The target was a bacterial pilus assembly protein.

Target sequence: MQKTIIDSGPLIALFDGSDKYHNKVLNFIKSYKGKLITSWPVITEVSHMLDFNLQVQIDFLKWCEMGGIEVYNITQDEISNIRIMMEKYIDIPMDLANGTLMYIANKEKIKNIVSIDSDFDIYITLKKQSLNNLLKKT

Starting minibinder: MTEEEKIEKALELVDESVDKYKEAKKKGADNEDYLKIISDLLSKLKDIGLDDFDDDFFDFDFDFDEDDIDQFFSKMYLYYANNRYNYYR

Co-folded model of the target and the binder:
């Protein structure tokens, strides 16, 4: 089964019908076959941005609970790996959410991402390539 | 029933079906049992007037494996949650 990292931007867009990218992300989800993987910092950021309506925040969490996305569990022993990466990209910068996604991509050898954030064009995996952004393949 | 009331009911029905599916998995049920849970859900949705499924959103193929069943329920929930969201915004 294919595995793809997903960032906050697409998830916010999916649950906010007024978002510029809402239809583009919805169409991606309709046709995607595989697992979408994210991190708890991303979930927190999405929930924060959906605070215009508590029911929308709850709908998002229910969708996650039903397997819409997989939330990767990062342990305390892994914090140093993320911190070191954030130090490497201090000038871009790389925030915690992006750092967790790049860590997961390296750890799980995932090559694909769904993101609206162009900073992922800059971040490089251990294989010295940027993630392939499935939302920008047009 | 209003369209909003139908959507709220649909989300409840999906939730109930997911609970049945999770309990069946814990008991070691097979795909025939899982497909019965799906069939019962679709029948209940039809009974409340929600039998017009978006073919692009739902791919009812003949070879449902466990990964297909998990994705079916998550996509079903997303579909109705998106319809509810349009009433809130």
């Amino acid at each position: 089964m294919q595995k793809t990292i997903i960032d906050s931007g697409p998830l916010i867009a999916l649950f906010d019908g007024s978002d510029k990218y809402h239809n583009k992300v919805l169409n991606f989800i309709k046709s995607y076959k595989g697992k979408l993987i994210t991190s708890w910092p991303v979930i927190t950021e999405v929930s924060h941005m959906l605070d215009f309506n508590l029911q929308v925040q709850i709908d998002f969490l229910k969708w996650c609970e039903m397997g819409g996305i997989e939330v990767y569990n990062i342990t305390q022993d892994e914090i140093s790996n993320i911190r070191i990466m954030m130090e490497k990209y201090i000038d871009i910068p790389m925030d915690l959410a992006n750092g967790t996604l790049m860590y997961i991509a390296n750890k799980e050898k995932i090559k694909n991402i769904v993101s609206i954030d162009s900073d992922f064009d800059i971040y490089i995996t251990l294989k010295k390539q940027s993630l392939n952004n499935l939302l920008k393949k047009t | 029933m209003t369209e909003e009331e139908k959507i709220e009911k649909a989300l409840e029905l999906v939730d109930e079906s997911v609970d049945k599916y999770k309990e069946a998995k814990k008991k070691g049920a097979d795909n025939e049992d899982y497909l019965k849970i799906i069939s019962d859900l679709l029948s209940k949705l039809k009974d409340i007037g929600l039998d017009d499924f978006d073919d692009d959103f739902f791919d009812f193929d003949f070879d449902f494996d466990e990964d297909d069943i998990d994705q079916f329920f998550s996509k079903m929930y997303l579909y109705y949650a998106n319809n509810r969201y349009n009433y809130y915004r």

Every structure and outcome described here was computed, and none was confirmed by experiment.

## Round 1: Q71H + L78R + A81V

Here is what Q71H + L78R + A81V did to the binder: it lowered predicted affinity sharply. No reliable bound structure emerged. In the parent sequence, L78 in helix 3 had rested against the target's L14, F15 and W63. A charged arginine probably suited this nonpolar patch poorly, although the other swaps may have contributed.

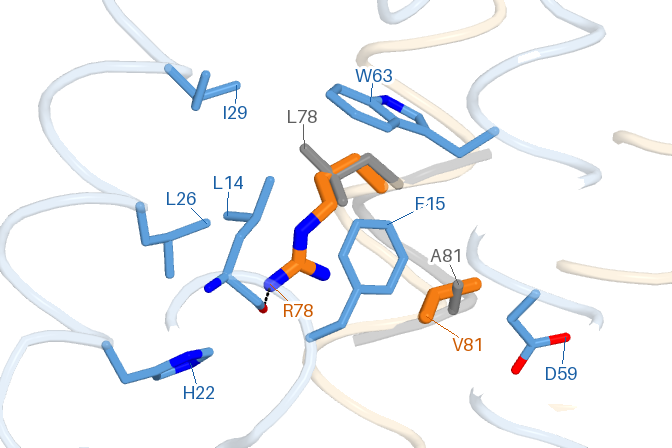
L78R and A81V near target L14, F15, D59 and W63, with old side chains gray, new ones orange and target residues blue. The close-ups each come from a single predicted structure, whose polar contacts are dashed; some don't hold up in repeat predictions, and the text doesn't count them.

## Round 2: Y77H + N82V + R89F

The binder was modified through Y77H + N82V + R89F, and its predicted affinity held steady. H77 still lay against target K62, W63 and M66, while V82 replaced a hydrogen bond to target H22 with simple packing. F89 gave up the arginine's contacts, including a salt bridge to target D16, which suggested that the binder's tail mattered little. The parent sequence was retained.

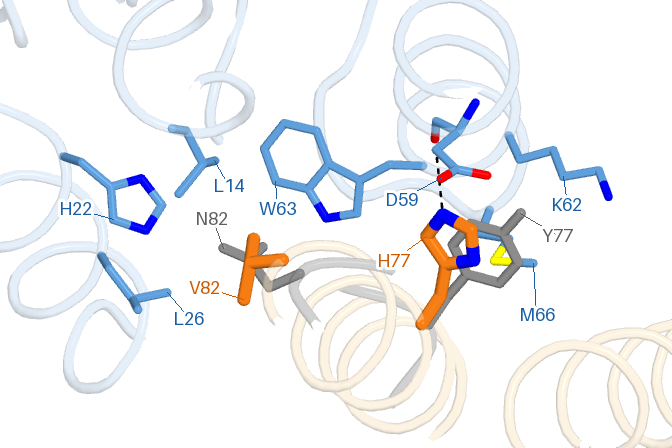
Y77H and N82V with target H22, D59, K62, W63 and M66.

## Round 3: S74A + K75N + Y77F

With S74A + K75N + Y77F, predicted binding improved, and all three swaps were carried forward. A74 still touched target M66, and F77 covered target D59, K62, W63 and M66 as the tyrosine had. N75 lost a hydrogen bond to the backbone of target K30, while binder Q71 gained one to that of Y32. Shedding hydroxyl groups beside a largely nonpolar surface may have helped, but no swap could be credited alone.

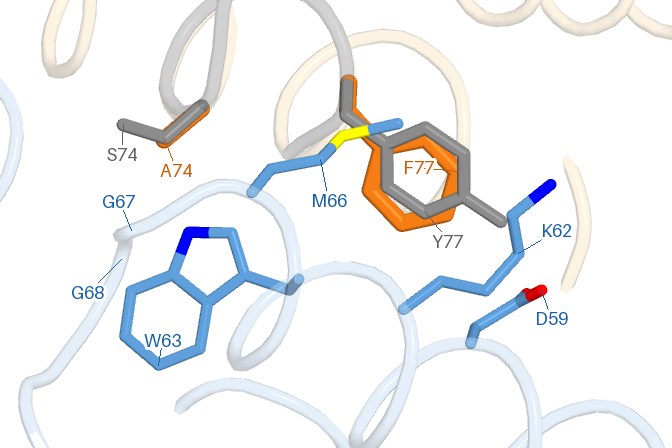
Y77F and S74A beside target D59, K62, W63 and M66.

## Round 4: L78W + A81K + N82L

In silico, the affinity of the L78W + A81K + N82L variant fell far below that of the parent sequence, and the model could not place it with confidence. L78 had fitted among target L14, F15, L26, I29 and W63. Tryptophan is also hydrophobic but may have been too bulky there. The swaps at 81 and 82, which faced target D59 and H22, remained possible causes too.

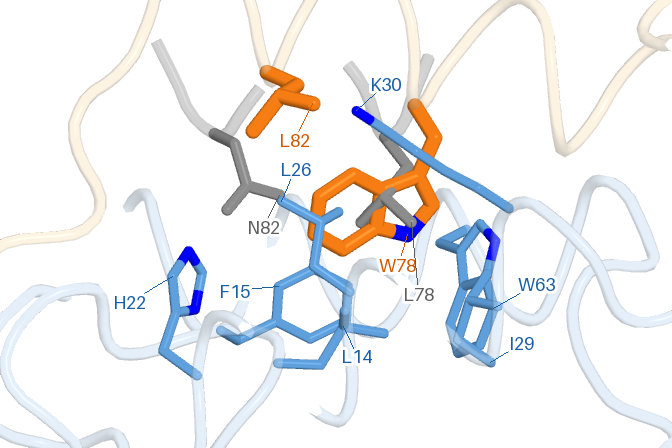
L78W and N82L among target L14, F15, H22, L26 and W63.

## Round 5: D70Q + F77Y + L78Q

When D70Q + F77Y + L78Q was included, the binder was predicted to underperform the parent sequence badly, again without a dependable docking. D70 had only grazed target M66, and tyrosine at 77 had been accommodated in the starting design. Suspicion therefore fell on Q78, whose amide would have had to shed water to enter a hydrophobic pocket.

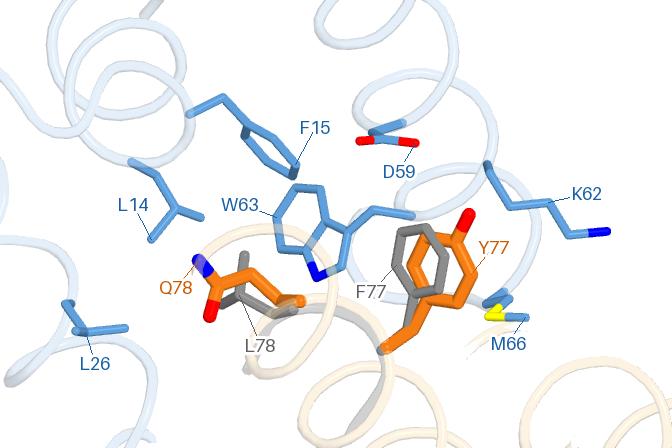
L78Q and F77Y with target L14, F15, L26, W63 and M66.

## Round 6: F57M + D70T + Q71E + N82F

The effect of F57M + D70T + Q71E + N82F was to lower predicted affinity. New contacts did form: T70 met target G67, E71 paired with target K33, and F82 spread over target L14, H22 and L26. However, M57 no longer held target K30, and the backbone hydrogen bonds from positions 71 and 82 to target Y32 and the side chain of H22, respectively, were not both preserved: each disappeared. The added contacts evidently did not compensate.

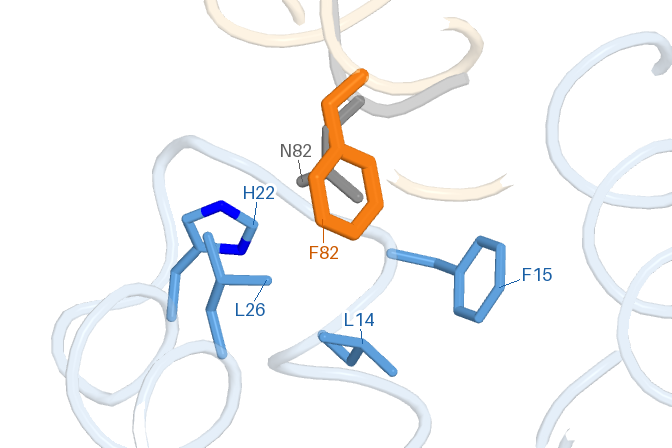
N82F beside target L14, F15, H22 and L26.

## Round 7: F73A + F77Y + R89I

The swaps F73A + F77Y + R89I were introduced, and predicted affinity plunged, leaving no trustworthy complex. The earlier contacts did not explain this well. F73 had only brushed target M66, and both tyrosine at 77 and the loss of R89 had been tolerated before. F73 may have supported the binder's own fold.

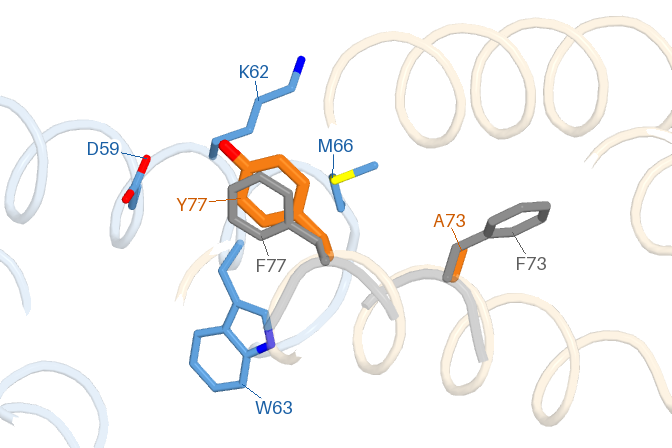
F77Y and F73A near target D59, K62, W63 and M66.

## Round 8: D67L + D70E + N82D + R89S

For D67L + D70E + N82D + R89S, modelled binding was essentially unchanged, and the parent sequence stayed. L67 let go of target M1 and K35, and S89 lost the links to target D16 and F52, while D82 preserved the hydrogen bond to target H22. The salt bridges from 67 and 89 thus looked dispensable, perhaps because water competes well for charges at an interface's edge.

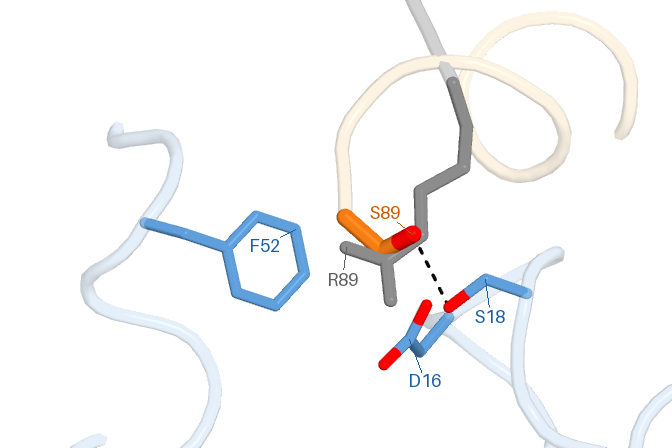
R89S with target D16, S18 and F52, the old binder laid onto the new pose.

## Round 9: V14L + I69V + Q71L + A74S

The V14L + I69V + Q71L + A74S variant had a computed affinity on par with the parent sequence and was not adopted. The longer L14 in the binder's helix 1 reached target M66 more fully, and S74 touched that residue as alanine had. L71 could not hydrogen-bond to the backbone of target Y32, and V69 stayed clear of the target. Small gains and losses may have cancelled.

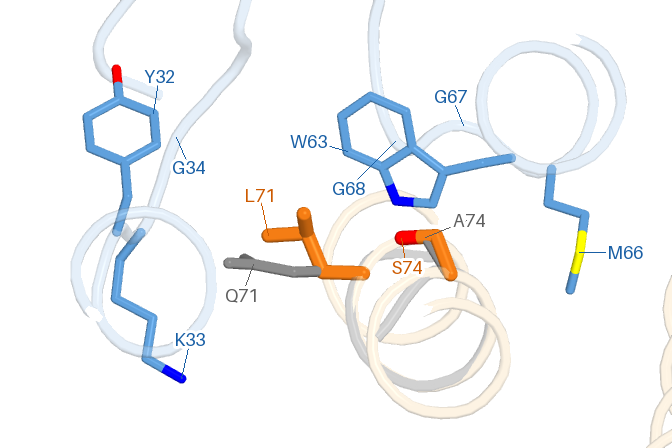
A74S and Q71L near target Y32, G34, W63 and M66.

## Round 10: A74S + A81Y + R84Y

With A74S + A81Y + R84Y in place, the binder was expected to underperform the parent sequence. Y81 added packing and a backbone hydrogen bond at target F15, but S74 sat only loosely on target M66. Y84 abandoned both target Q55 and the arginine's salt bridge to D59. Since S74 had just been tolerated, the missing charge pair or the bulk at 81 seemed likelier causes.

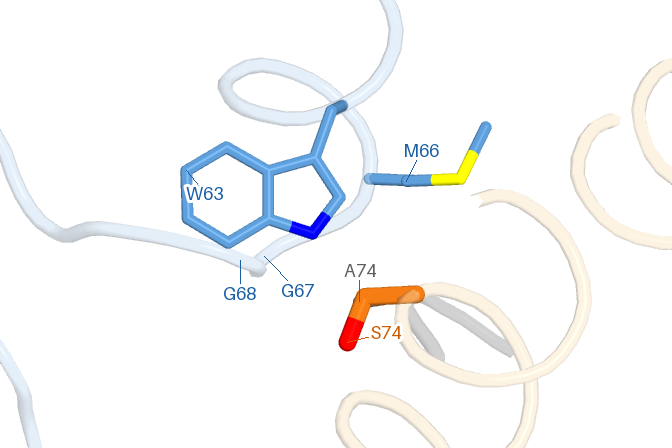
A74S beside target W63, M66, G67 and G68.

## Round 11: D67P + A81I + Y85W + N86L

What D67P + A81I + Y85W + N86L did was leave predicted affinity about where it was, so the parent sequence remained. I81 reached target F15 as well as D59, and W85 moved from target D16 and V56 toward L14 and H22 while keeping F15. P67 and L86 made no lasting contact. This end of helix 3 apparently had room for larger nonpolar side chains.

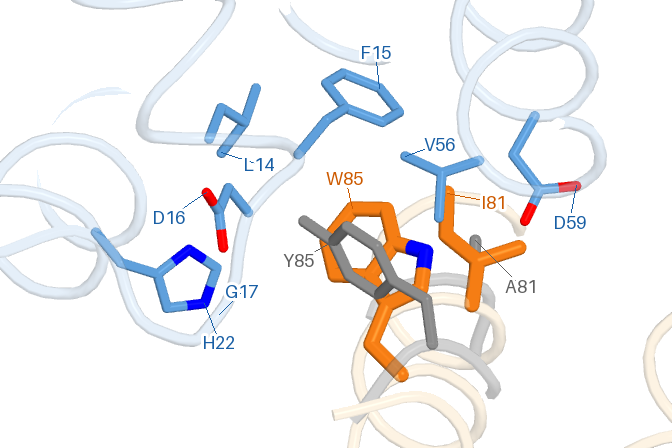
Y85W and A81I among target L14, F15, H22 and D59.

## Round 12: D15E + M76L + Y79H + A81L

The binder was altered through D15E + M76L + Y79H + A81L, and its predicted affinity rose, making this the new parent sequence. E15, one methylene longer than aspartate, kept the salt bridge to target K62 and also lay along its side chain. H79 found a hydrogen bond to target K30, L81 rested on target D59, and L76 stayed out of the interface. The added contacts at 15 and 79 were plausible, though unseparated, sources of the gain.

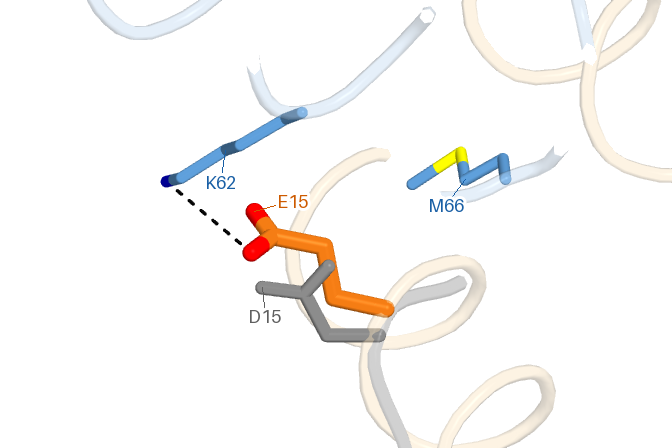
D15E beside target K62 and M66.

## Round 13: N82D + N83K + R89Q

After N82D + N83K + R89Q, computed binding improved, and these swaps joined the parent sequence. D82 met target H22 and L26 just as asparagine had, while neither K83 nor Q89 settled on the target. Elsewhere, binder K22 gained a hydrogen bond to the backbone of target E65, and F77 regained contact with target D59. A carboxylate may be a better partner for histidine, but N82D had brought no net gain in round 8, so the cause remained uncertain.

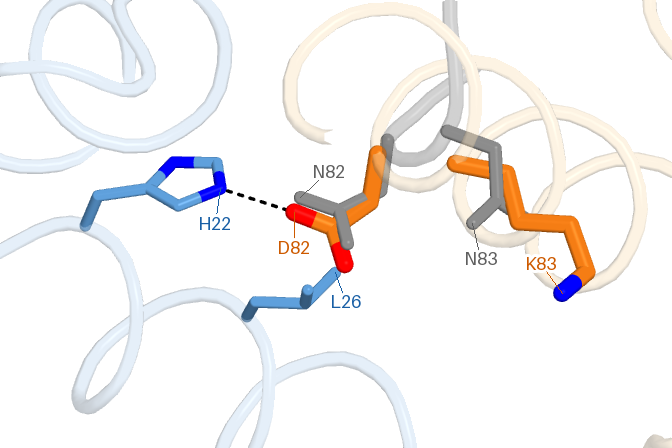
N82D and N83K near target H22 and L26.

## Round 14: E15Q + Q71D + L78I + L81M

In the model, the affinity of E15Q + Q71D + L78I + L81M declined steeply relative to the parent sequence. Neutral Q15 lost the salt bridge to target K62, and D71 lost the hydrogen bond to the backbone of target G34. M81 kept leucine's contacts, but I78 no longer reached target L14 and F15. Isoleucine branches closer to the backbone, so it may have filled the pocket less well despite being the same size.

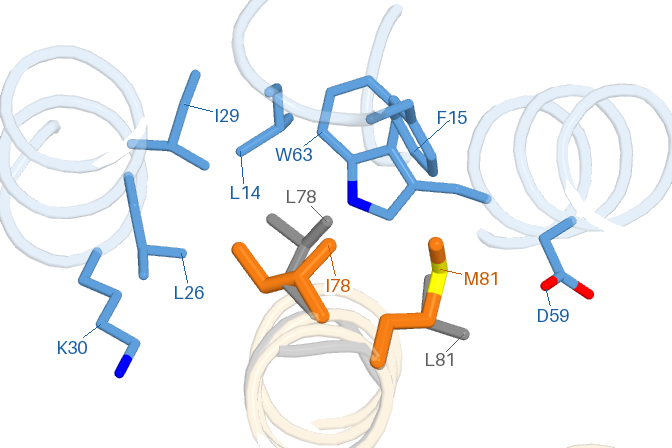
L78I and L81M with target L14, F15, L26, I29, D59 and W63.

## Round 15: E15A + D67V + N75E + R84S

Carrying E15A + D67V + N75E + R84S, the binder was predicted to trail the parent sequence by a wide margin. Its position on the target shifted, and binder Y85 came away from target G17 and S18. The swaps at 15, 67 and 84 removed salt bridges to target K62, K35 and D59, while E75 made only glancing contact. As the K35 pair had seemed expendable, the pairs with K62 and D59 probably mattered more.

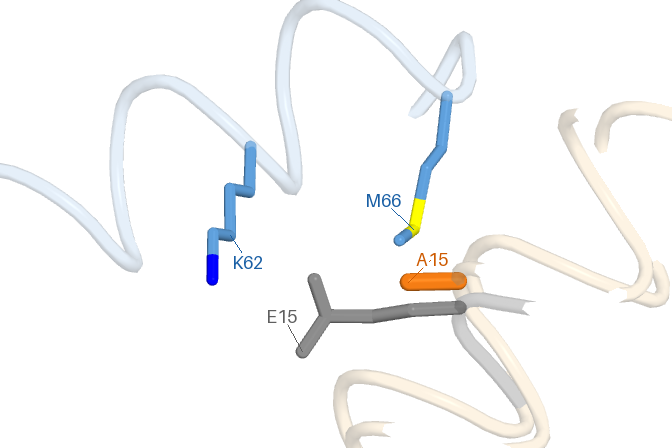
E15A near target K62 and M66.

## Round 16: K26E + A29G + D70I

Making K26E + A29G + D70I left predicted affinity much the same, and the parent sequence was kept. Binder positions 26 and 29 had no stable contact with the target before or after. I70 settled against target G67, but a glycine offers little surface to bury, which may explain the lack of benefit.

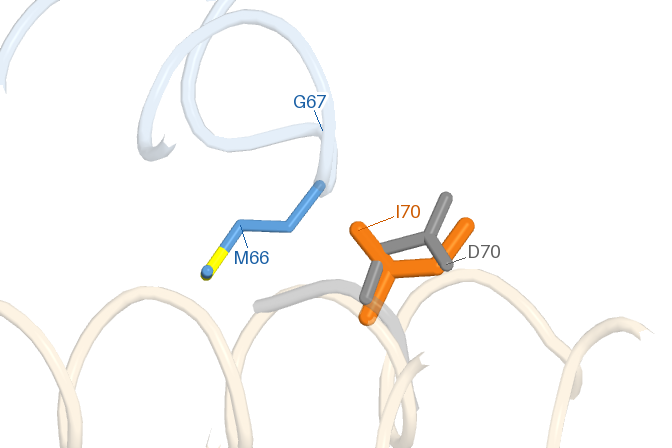
D70I beside target M66 and G67.

## Round 17: E15S + N75I + F77M + Y85E

The binder received E15S + N75I + F77M + Y85E, and its predicted affinity fell heavily. S15 no longer reached target K62, M77 lost target D59, and E85 gave up the tyrosine's packing on target G17 and S18 and its hydrogen bond to the S18 backbone. New contact between I75 and target K30 did not offset this. Losing both rings along with the charge pair probably loosened several parts of the interface.

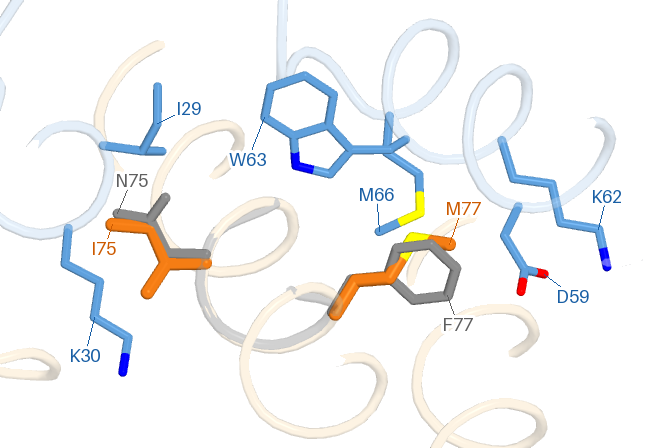
F77M and N75I with target I29, K30, D59, K62, W63 and M66.

## Round 18: D67E + D70I + F77L + R84L

For D67E + D70I + F77L + R84L, predicted binding deteriorated greatly. Like methionine, L77 touched target K62, W63 and M66 but fell short of D59, and L84 broke the salt bridge to that same residue. Binder Y85 formed a hydrogen bond to D59, apparently an inadequate substitute. E67 lost target K35 and I70 touched target G67, but similar changes had been tolerated, which pointed toward 77 and 84.

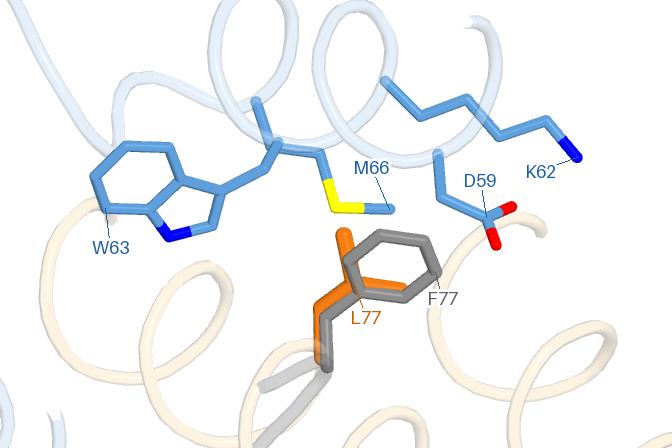
F77L beside target D59, K62, W63 and M66.

## Round 19: L81R + D82N + R84M

In silico, the L81R + D82N + R84M variant's affinity dropped far below that of the parent sequence. M84 left target D59, and R81 took over the salt bridge while also hydrogen-bonding to the backbone of target F15. Nearby, N82 lost the hydrogen bond to target H22, and binder L78 slipped off target L26. Moving the positive charge one helical turn may have disturbed the neighbouring fit even though the charge pair survived.

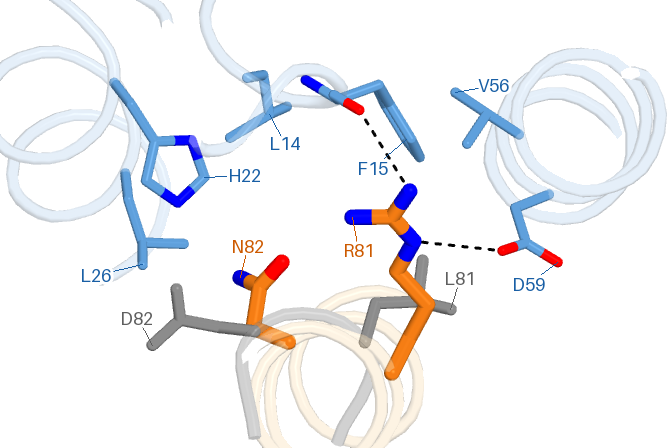
L81R and D82N among target L14, F15, H22, L26 and D59.

## What the predictions favored

The best design came from round 13 and had a confidently modelled interface, with predicted binding far better than at the start. It combined S74A + K75N + Y77F, D15E + M76L + Y79H + A81L and N82D + N83K + R89Q.

Final sequence: MTEEEKIEKALELVEESVDKYKEAKKKGADNEDYLKIISDLLSKLKDIGLDDFDDDFFDFDFDFDEDDIDQFFANLFLHYLDKRYNYYQ

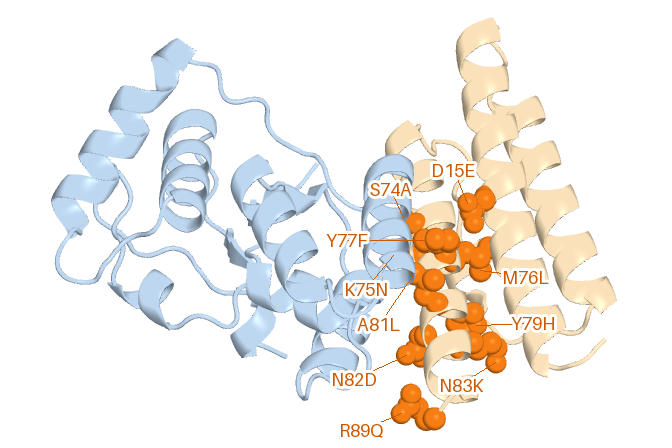
The final complex, with the target pale blue, the binder pale orange and side chains that differ from the start as orange spheres.

Because swaps always came in groups, each preference was an inference. The predictions favored a hydrophobic core on helix 3, with leucine at 78 among target L14, F15, L26, I29 and W63, and a ring at 77, preferably phenylalanine, across target D59, K62, W63 and M66. Leucine suited 81, against target F15 and D59, and an aromatic residue suited 85.

Around that core, they favored an acid at binder position 15 for target K62, arginine at 84 for target D59, and a small hydrogen-bonding residue such as aspartate at 82 for target H22. Positions 67, 70 and 89 were more permissive.

The changes to avoid were replacing L78, removing the charge at 15 or 84, putting an aliphatic chain at 77, or placing a positive charge at 81. Every variant with one of these had weaker predicted binding, even when it gained contacts elsewhere.